Side-chain edits in a minibinder against a helix-turn-helix domain protein

Our target is a helix-turn-helix domain protein from Sphingomonas mucosissima.

Here is the target sequence: MTSDNITEPAQRRYLDEAELAERLGLSVKFLRKQRHLQLPPAYARFGRRIRYPVSEIERFEASALQPLADQSPSARRKDS

And here is the starting minibinder: SRKSYVIRMGINYAANEYREARRRGASEAELAEIRRQIRAYLELLGEEEGGITEEDIDEMEEAIVSQ

A model of the two together, with the target as the first chain:
Amino acid sequence: MTSDNITEPAQRRYLDEAELAERLGLSVKFLRKQRHLQLPPAYARFGRRIRYPVSEIERFEASALQPLADQSPSARRKDS
Amino acid sequence: SRKSYVIRMGINYAANEYREARRRGASEAELAEIRRQIRAYLELLGEEEGGITEEDIDEMEEAIVSQ
Repeated sequence: MTSDNITEPAQRRYLDEAELAERLGLSVKFLRKQRHLQLPPAYARFGRRIRYPVSEIERFEASALQPLADQSPSARRKDS
Repeated sequence: SRKSYVIRMGINYAANEYREARRRGASEAELAEIRRQIRAYLELLGEEEGGITEEDIDEMEEAIVSQ
């Protein structure tokens, strides 16, 4: 056990709904709609509270760095 | 808009999950679940941006899962 003990001053391992909404620029209502639709990012429950692991949020955000598919409807017209 | 941007992040996330699940030989049930997530994000995108038909969503979904 050679790691520093930094568990007290910051709870950076999880964000609550309001914190994630602010980070992504969304409303809490939209996050709740996503959760109702069973969409990422993954979340955890602690009692009756919803918490989003920072690792899952970062994984979600990292997906934007690699364009996997064209999301434009017009990209598929006429050329095939 | 920020909603559209985040929805597109979700589409990319789920598309990558689908590709990796196929590579692992995941079950039909797992693939269907991820495909449902892709479609749900595409529907949210259509609500946010407008002018996207259900046929457009079908084509976009198929293009994503065919990669």

Every structure here is computed, and whether a variant counts as better or worse rests on prediction, with no binding measured.

We begin with R2N+I7W, which is predicted to bind far worse than the starting design. Both positions lie in the binder's first helix, where Arg2 rests against the target's Gly25 and Ile7 against the target's Phe30. After the edits, the binder cannot be placed reliably on the target, so we have no new contacts to read. Tryptophan may be too bulky for the space beside Phe30, but we cannot separate that from the loss of the long arginine side chain. The starting sequence remains our working design.

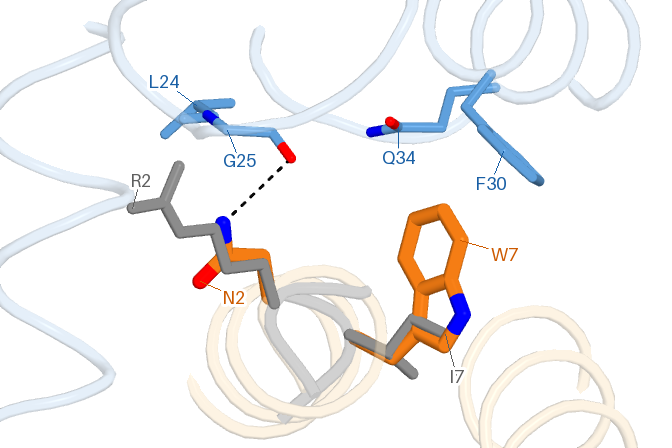
R2N+I7W near target residues Leu24, Gly25, Phe30 and Gln34, with the old side chains in gray, the new ones in orange and the target's residues in blue. These views use one predicted model apiece and draw its polar contacts as dashes; the text goes by what most predictions agree on, which may be fewer bonds.

Next comes V6L, also in the first helix, and it is predicted to impair binding severely. The binder's Val6 sits in a hydrophobic patch formed by the target's Leu24, Leu26 and Phe60, and with leucine there the model no longer settles on a binding arrangement. Leucine is hydrophobic too, but it is longer and branches farther from the backbone. Since this edit comes alone, we can infer that shape matters here as well as greasiness. We keep valine.

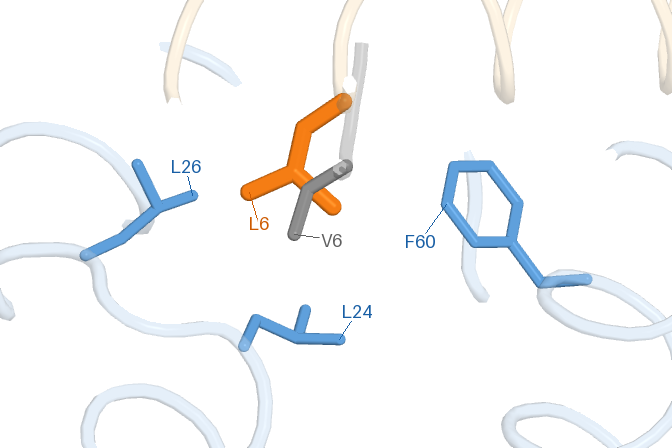
V6L beside the target's Leu24, Leu26 and Phe60.

Now take Y13F+G46A. This variant is predicted to bind better. In the binder's first helix, Tyr13 lies against the target's Pro40, Arg59 and Phe60 and makes a hydrogen bond to that arginine. Phe13 gives up the hydrogen bond and keeps the same neighbours, which suggests that the ring is the useful part. Binder position 46, in the second helix, has no lasting contact with the target before or after, though alanine generally stabilizes a helix better than glycine does. Either edit could account for the gain, and both enter the working design.

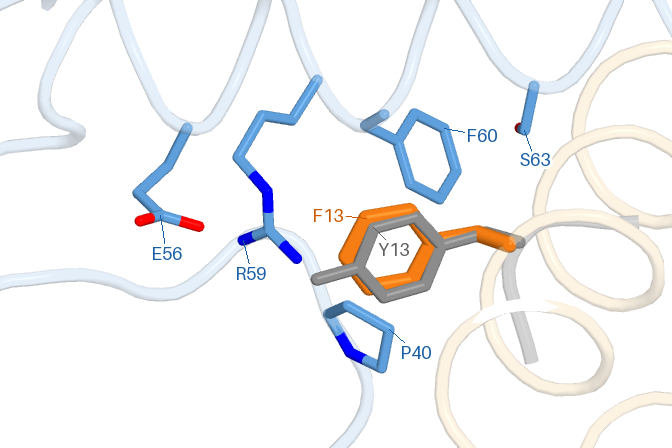
Y13F among the target's Pro40, Glu56, Arg59, Phe60 and Ser63.

With V6T+Y41W, predicted binding is much worse. The binder's Thr6 still meets the target's Leu24 and Leu26 and adds a hydrogen bond to the Leu24 backbone, but it loses valine's contact with target Phe60. In the second helix, the binder's Tyr41 lies against the target's Leu39 and Pro40 and hydrogen bonds to the Pro40 backbone. Trp41 keeps those neighbours and also reaches the target's Gln34 and Phe60, but without the hydrogen bond. Notice that new contacts need not make a better interface. The cost may come from putting a hydroxyl into a hydrophobic patch, from losing the tyrosine's bond, or from both.

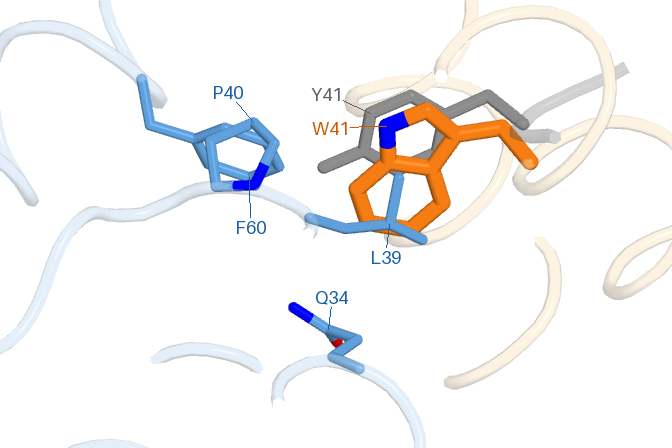
Y41W with the target's Gln34, Leu39, Pro40 and Phe60.

I7W+Q37K is predicted to bind far worse than the working design. Before the edits, the binder's Ile7 touches target Phe30, and its Gln37, in the second helix, touches target Leu39. Afterwards there is no trustworthy model of the complex. Both variants carrying Trp7 have now behaved this way, which casts suspicion on the large ring without isolating it. Lysine also brings a charge next to a hydrophobic leucine, and that may carry its own penalty.

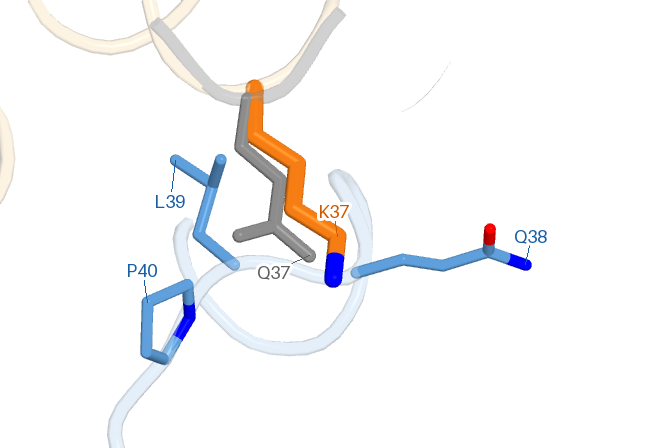
Q37K near the target's Gln38, Leu39 and Pro40.

The pair R36I+M60N is predicted to impair binding greatly. From the binder's second helix, Arg36 hydrogen bonds to the backbone of the target's Leu37 and Gln38. From its third helix, Met60 leans on the target's Ser72 and Pro73. An isoleucine side chain cannot donate those hydrogen bonds, and asparagine is a shorter, more polar partner for a proline ring. Either loss is a plausible cause, although the variant's position on the target is too uncertain to inspect.

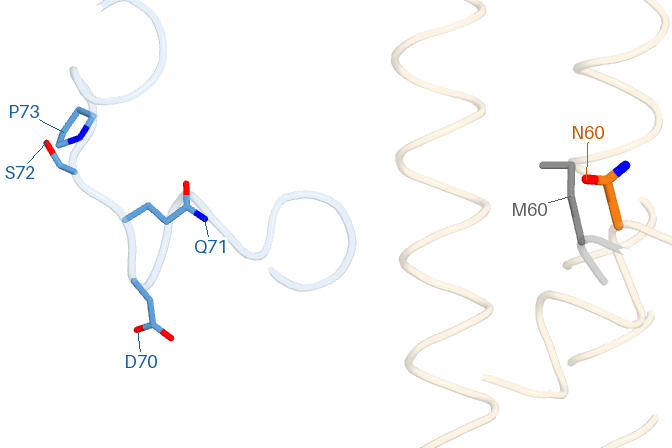
M60N alongside the target's Asp70, Gln71, Ser72 and Pro73.

Back in the first helix, R2K+F13R gives a large drop in predicted binding. The working design has Arg2 against target Gly25, and Phe13 against the target's Pro40, Arg59 and Phe60, while the variant finds no dependable placement. Lysine at least preserves the charge at position 2. Arginine at position 13 replaces an aromatic ring with a positive charge right beside the target's own arginine. That makes it the likelier culprit on chemical grounds, though the pair does not prove it.

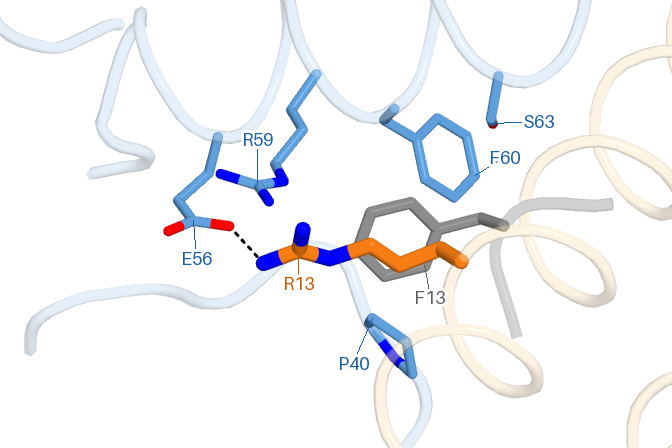
F13R among the target's Pro40, Glu56, Arg59, Phe60 and Ser63.

What about R2G+M9S? It is predicted to bind far worse, and again we cannot say with confidence where the binder sits. In the working design, Met9 extends from the first helix over the target's Phe60, Glu61 and Ala64, while its backbone hydrogen bonds to target Ser63. Serine offers little of that nonpolar surface. Glycine at binder position 2, meanwhile, removes the side chain next to target Gly25 and may loosen the start of the helix. We carry neither edit forward.

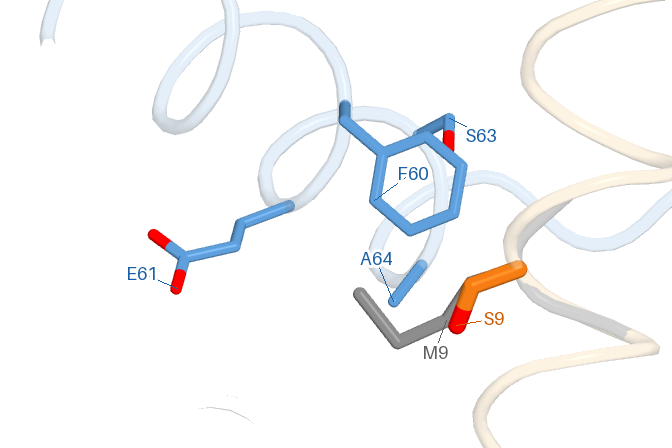
M9S, with the variant laid onto the earlier design's pose, near the target's Phe60, Glu61, Ser63 and Ala64.

Moving to the second helix, A40F+E47T is predicted to impair binding sharply. The binder's small Ala40 fits against target Leu39, and its Glu47 forms a salt bridge with target Lys33. No reliable complex emerges for the variant. A phenylalanine may crowd a spot where the two proteins approach closely, and threonine both removes the negative charge and suits a helix less well. We cannot tell how the damage divides between them.

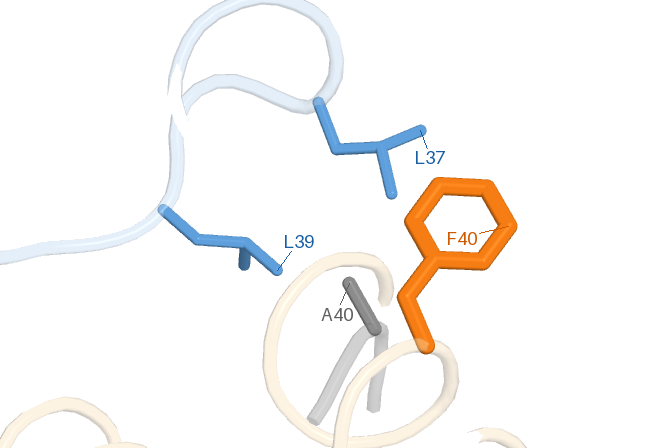
A40F next to the target's Leu37 and Leu39.

Now consider E59R, in the binder's third helix. This edit is predicted to improve binding by a large margin. Yet neither the old glutamate nor the new arginine holds a steady contact with the target, so the contacts do not explain the result. Reversing the charge might alter the binder's internal interactions or its longer-range electrostatics, but that is conjecture. The edit does come alone, so it earns the credit, and it joins Y13F and G46A in the working design.

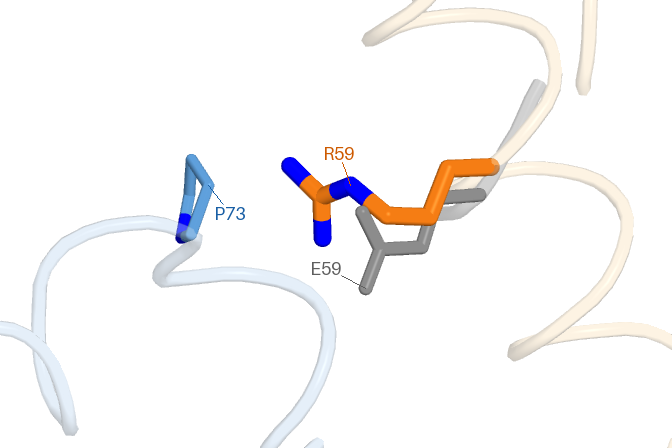
The binder's E59R, shown with the target's Pro73.

E17Y is predicted to bind worse than this new working design. The binder's Glu17, in the first helix, forms a salt bridge with the target's Arg59, which is a different residue from the binder arginine we just introduced. Tyr17 makes no persistent contact with the target. Elsewhere the binder's Arg2 gains a contact with target Leu24, evidently without making up the difference. The simplest reading is that the charge pair is worth having, and Glu17 stays.

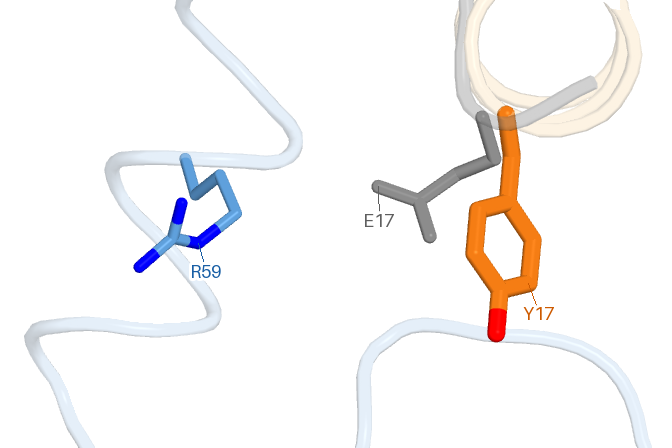
E17Y and the target's Arg59.

For Y5W+N12W, both in the first helix, the prediction is much worse binding. At binder position 5, tyrosine and tryptophan alike only graze target Ala64. The visible change is at position 12, where asparagine sits against target Ser63 and hydrogen bonds to its backbone, whereas tryptophan lies against target Pro67 instead. Trading a short polar link for a bulky ring may be the problem, although we cannot rule out a cost from Trp5.

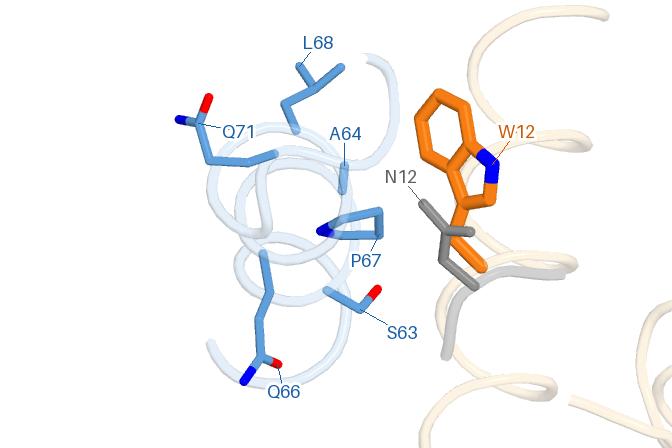
N12W with the target's Ser63, Ala64, Gln66, Pro67, Leu68 and Gln71.

F13Q+Q67R is predicted to impair binding heavily. The binder's Phe13 is nestled among the target's Pro40, Arg59, Phe60 and Ser63, and Gln13 only skims the same residues. At the binder's tail, Gln67 brushes target Asp70, while Arg67 makes no stable contact despite the opposite charges. With the earlier arginine variant in mind, we can infer that position 13 favors an aromatic ring over a flexible polar side chain, remembering that each of these substitutions comes with a second edit.

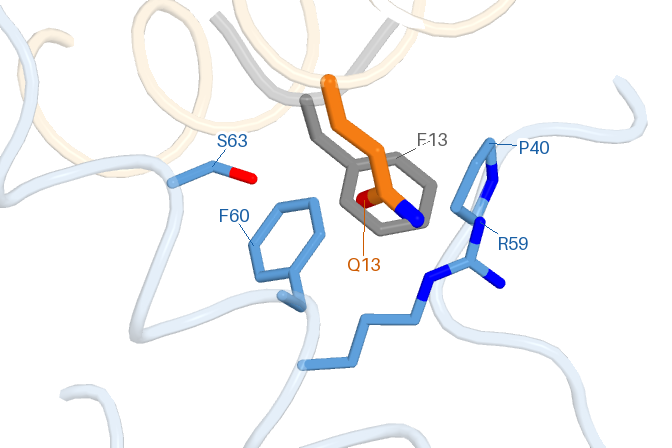
F13Q among the target's Pro40, Arg59, Phe60 and Ser63.

We turn to Y5W+L44Y, which is predicted to bind far worse. Binder position 5 loses its faint contact with target Ala64. In the second helix, the binder's Leu44 meets the target's Phe30, Lys33 and Leu37. Tyr44 keeps the target's Lys33 and Leu37, adds Gln34 and Leu39, and hydrogen bonds to the Gln34 backbone, but it lets go of Phe30. Perhaps leucine's fit against that ring matters more than the added reach. However, Trp5 also appears in an earlier unfavorable variant, so it could share the blame.

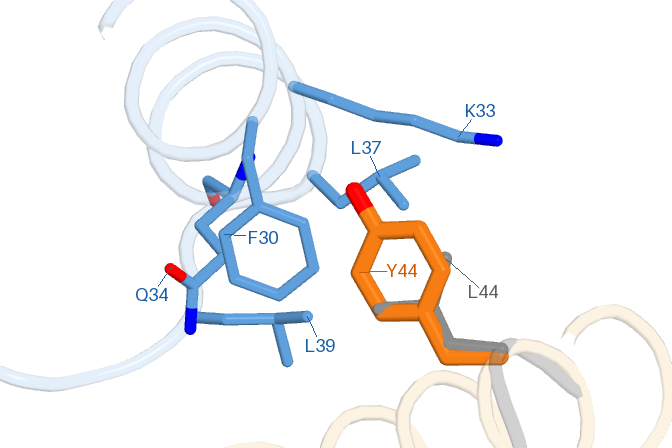
L44Y, with the old binder laid onto the new pose, near the target's Phe30, Lys33, Gln34, Leu37 and Leu39.

I64V, in the third helix, leaves predicted binding essentially unchanged. The binder's Ile64 has no regular contact with the target, and Val64 makes only a glancing one with target Asp70. Trimming a carbon at the fringe of the interface seems to matter little, and the working design keeps isoleucine.

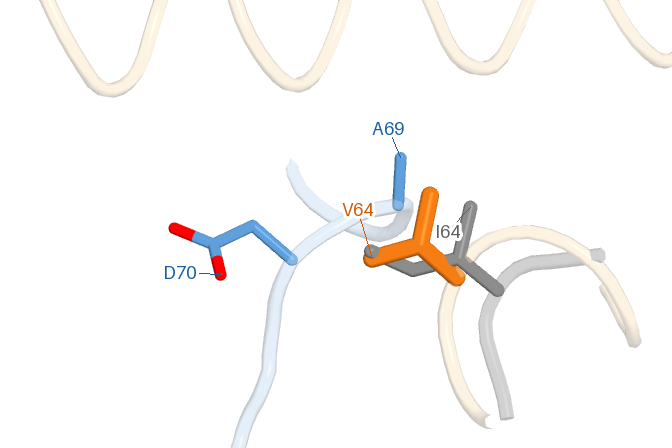
I64V near the target's Ala69 and Asp70.

Then we have M9I+E55A, which is predicted to improve binding. The binder's Met9 covers the target's Phe60, Glu61 and Ala64, with a backbone hydrogen bond to target Ser63. Ile9 retains Phe60 and Ala64 and rests against Ser63, while the Glu61 contact and the hydrogen bond drop away. A compact, less flexible hydrophobic side chain may suit this surface, which would also fit the poor showing of the serine variant. Binder position 55, in the third helix, has no sustained target contact as either glutamate or alanine, though it could act through charge or helix stability. We cannot assign the gain to one edit, and we keep both.

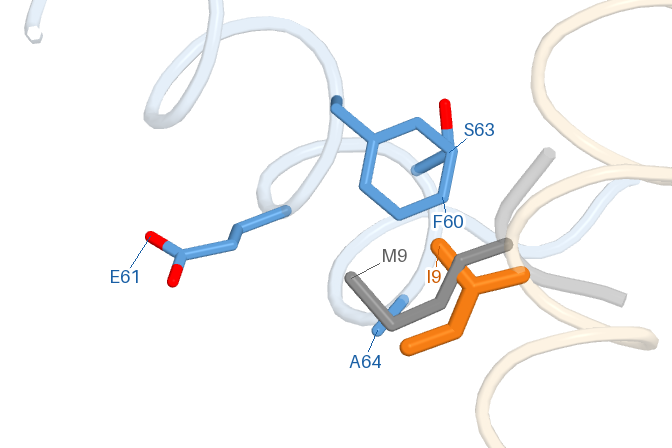
M9I beside the target's Phe60, Glu61, Ser63 and Ala64.

That makes M9I+Y13F+G46A+E55A+E59R the best design overall. It is predicted to bind far better than the start, and its interface is modelled with confidence.

Here is its sequence: SRKSYVIRIGINFAANEYREARRRGASEAELAEIRRQIRAYLELLAEEEGGITEADIDRMEEAIVSQ

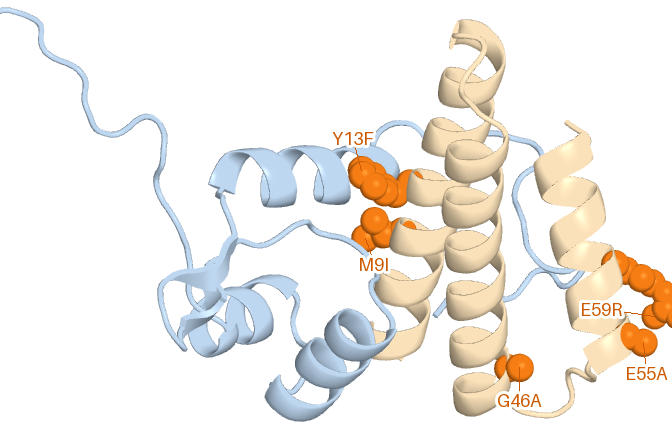
The whole final complex, with the target in pale blue, the binder in pale orange and the side chains that differ from the start as orange spheres.

So what does this target want from a binder? The predictions favor closely fitting hydrophobic side chains on the binder's first two helices. On the first, that means valine at position 6 against the target's Leu26 and Phe60, isoleucine at 7 against its Phe30, a hydrophobic residue such as isoleucine at 9 against its Phe60 and Ala64, and an aromatic ring at 13 among its Pro40, Arg59 and Phe60. On the second, it means a small Ala40 against target Leu39, Tyr41 bonded to the backbone of target Pro40, and Leu44 against the target's Phe30 and Leu37.

Around that core, the favored designs pair binder Glu17 with target Arg59 and binder Glu47 with target Lys33, and they keep the binder's Asn12 and Arg36 hydrogen bonded to the target's backbone. Away from direct contact, the predictions strongly favor arginine over glutamate at binder position 59, and they accommodate alanine at 46 and 55.

They argue against lengthening the binder's Val6 to leucine or giving up the Glu17 salt bridge, each tested alone. Less certainly, because those edits come in pairs, they also argue against polar side chains at binder positions 6, 9 and 13, and against bulkier aromatic residues at 7, 12, 40, 41 and 44, even where the larger ring reaches more of the target.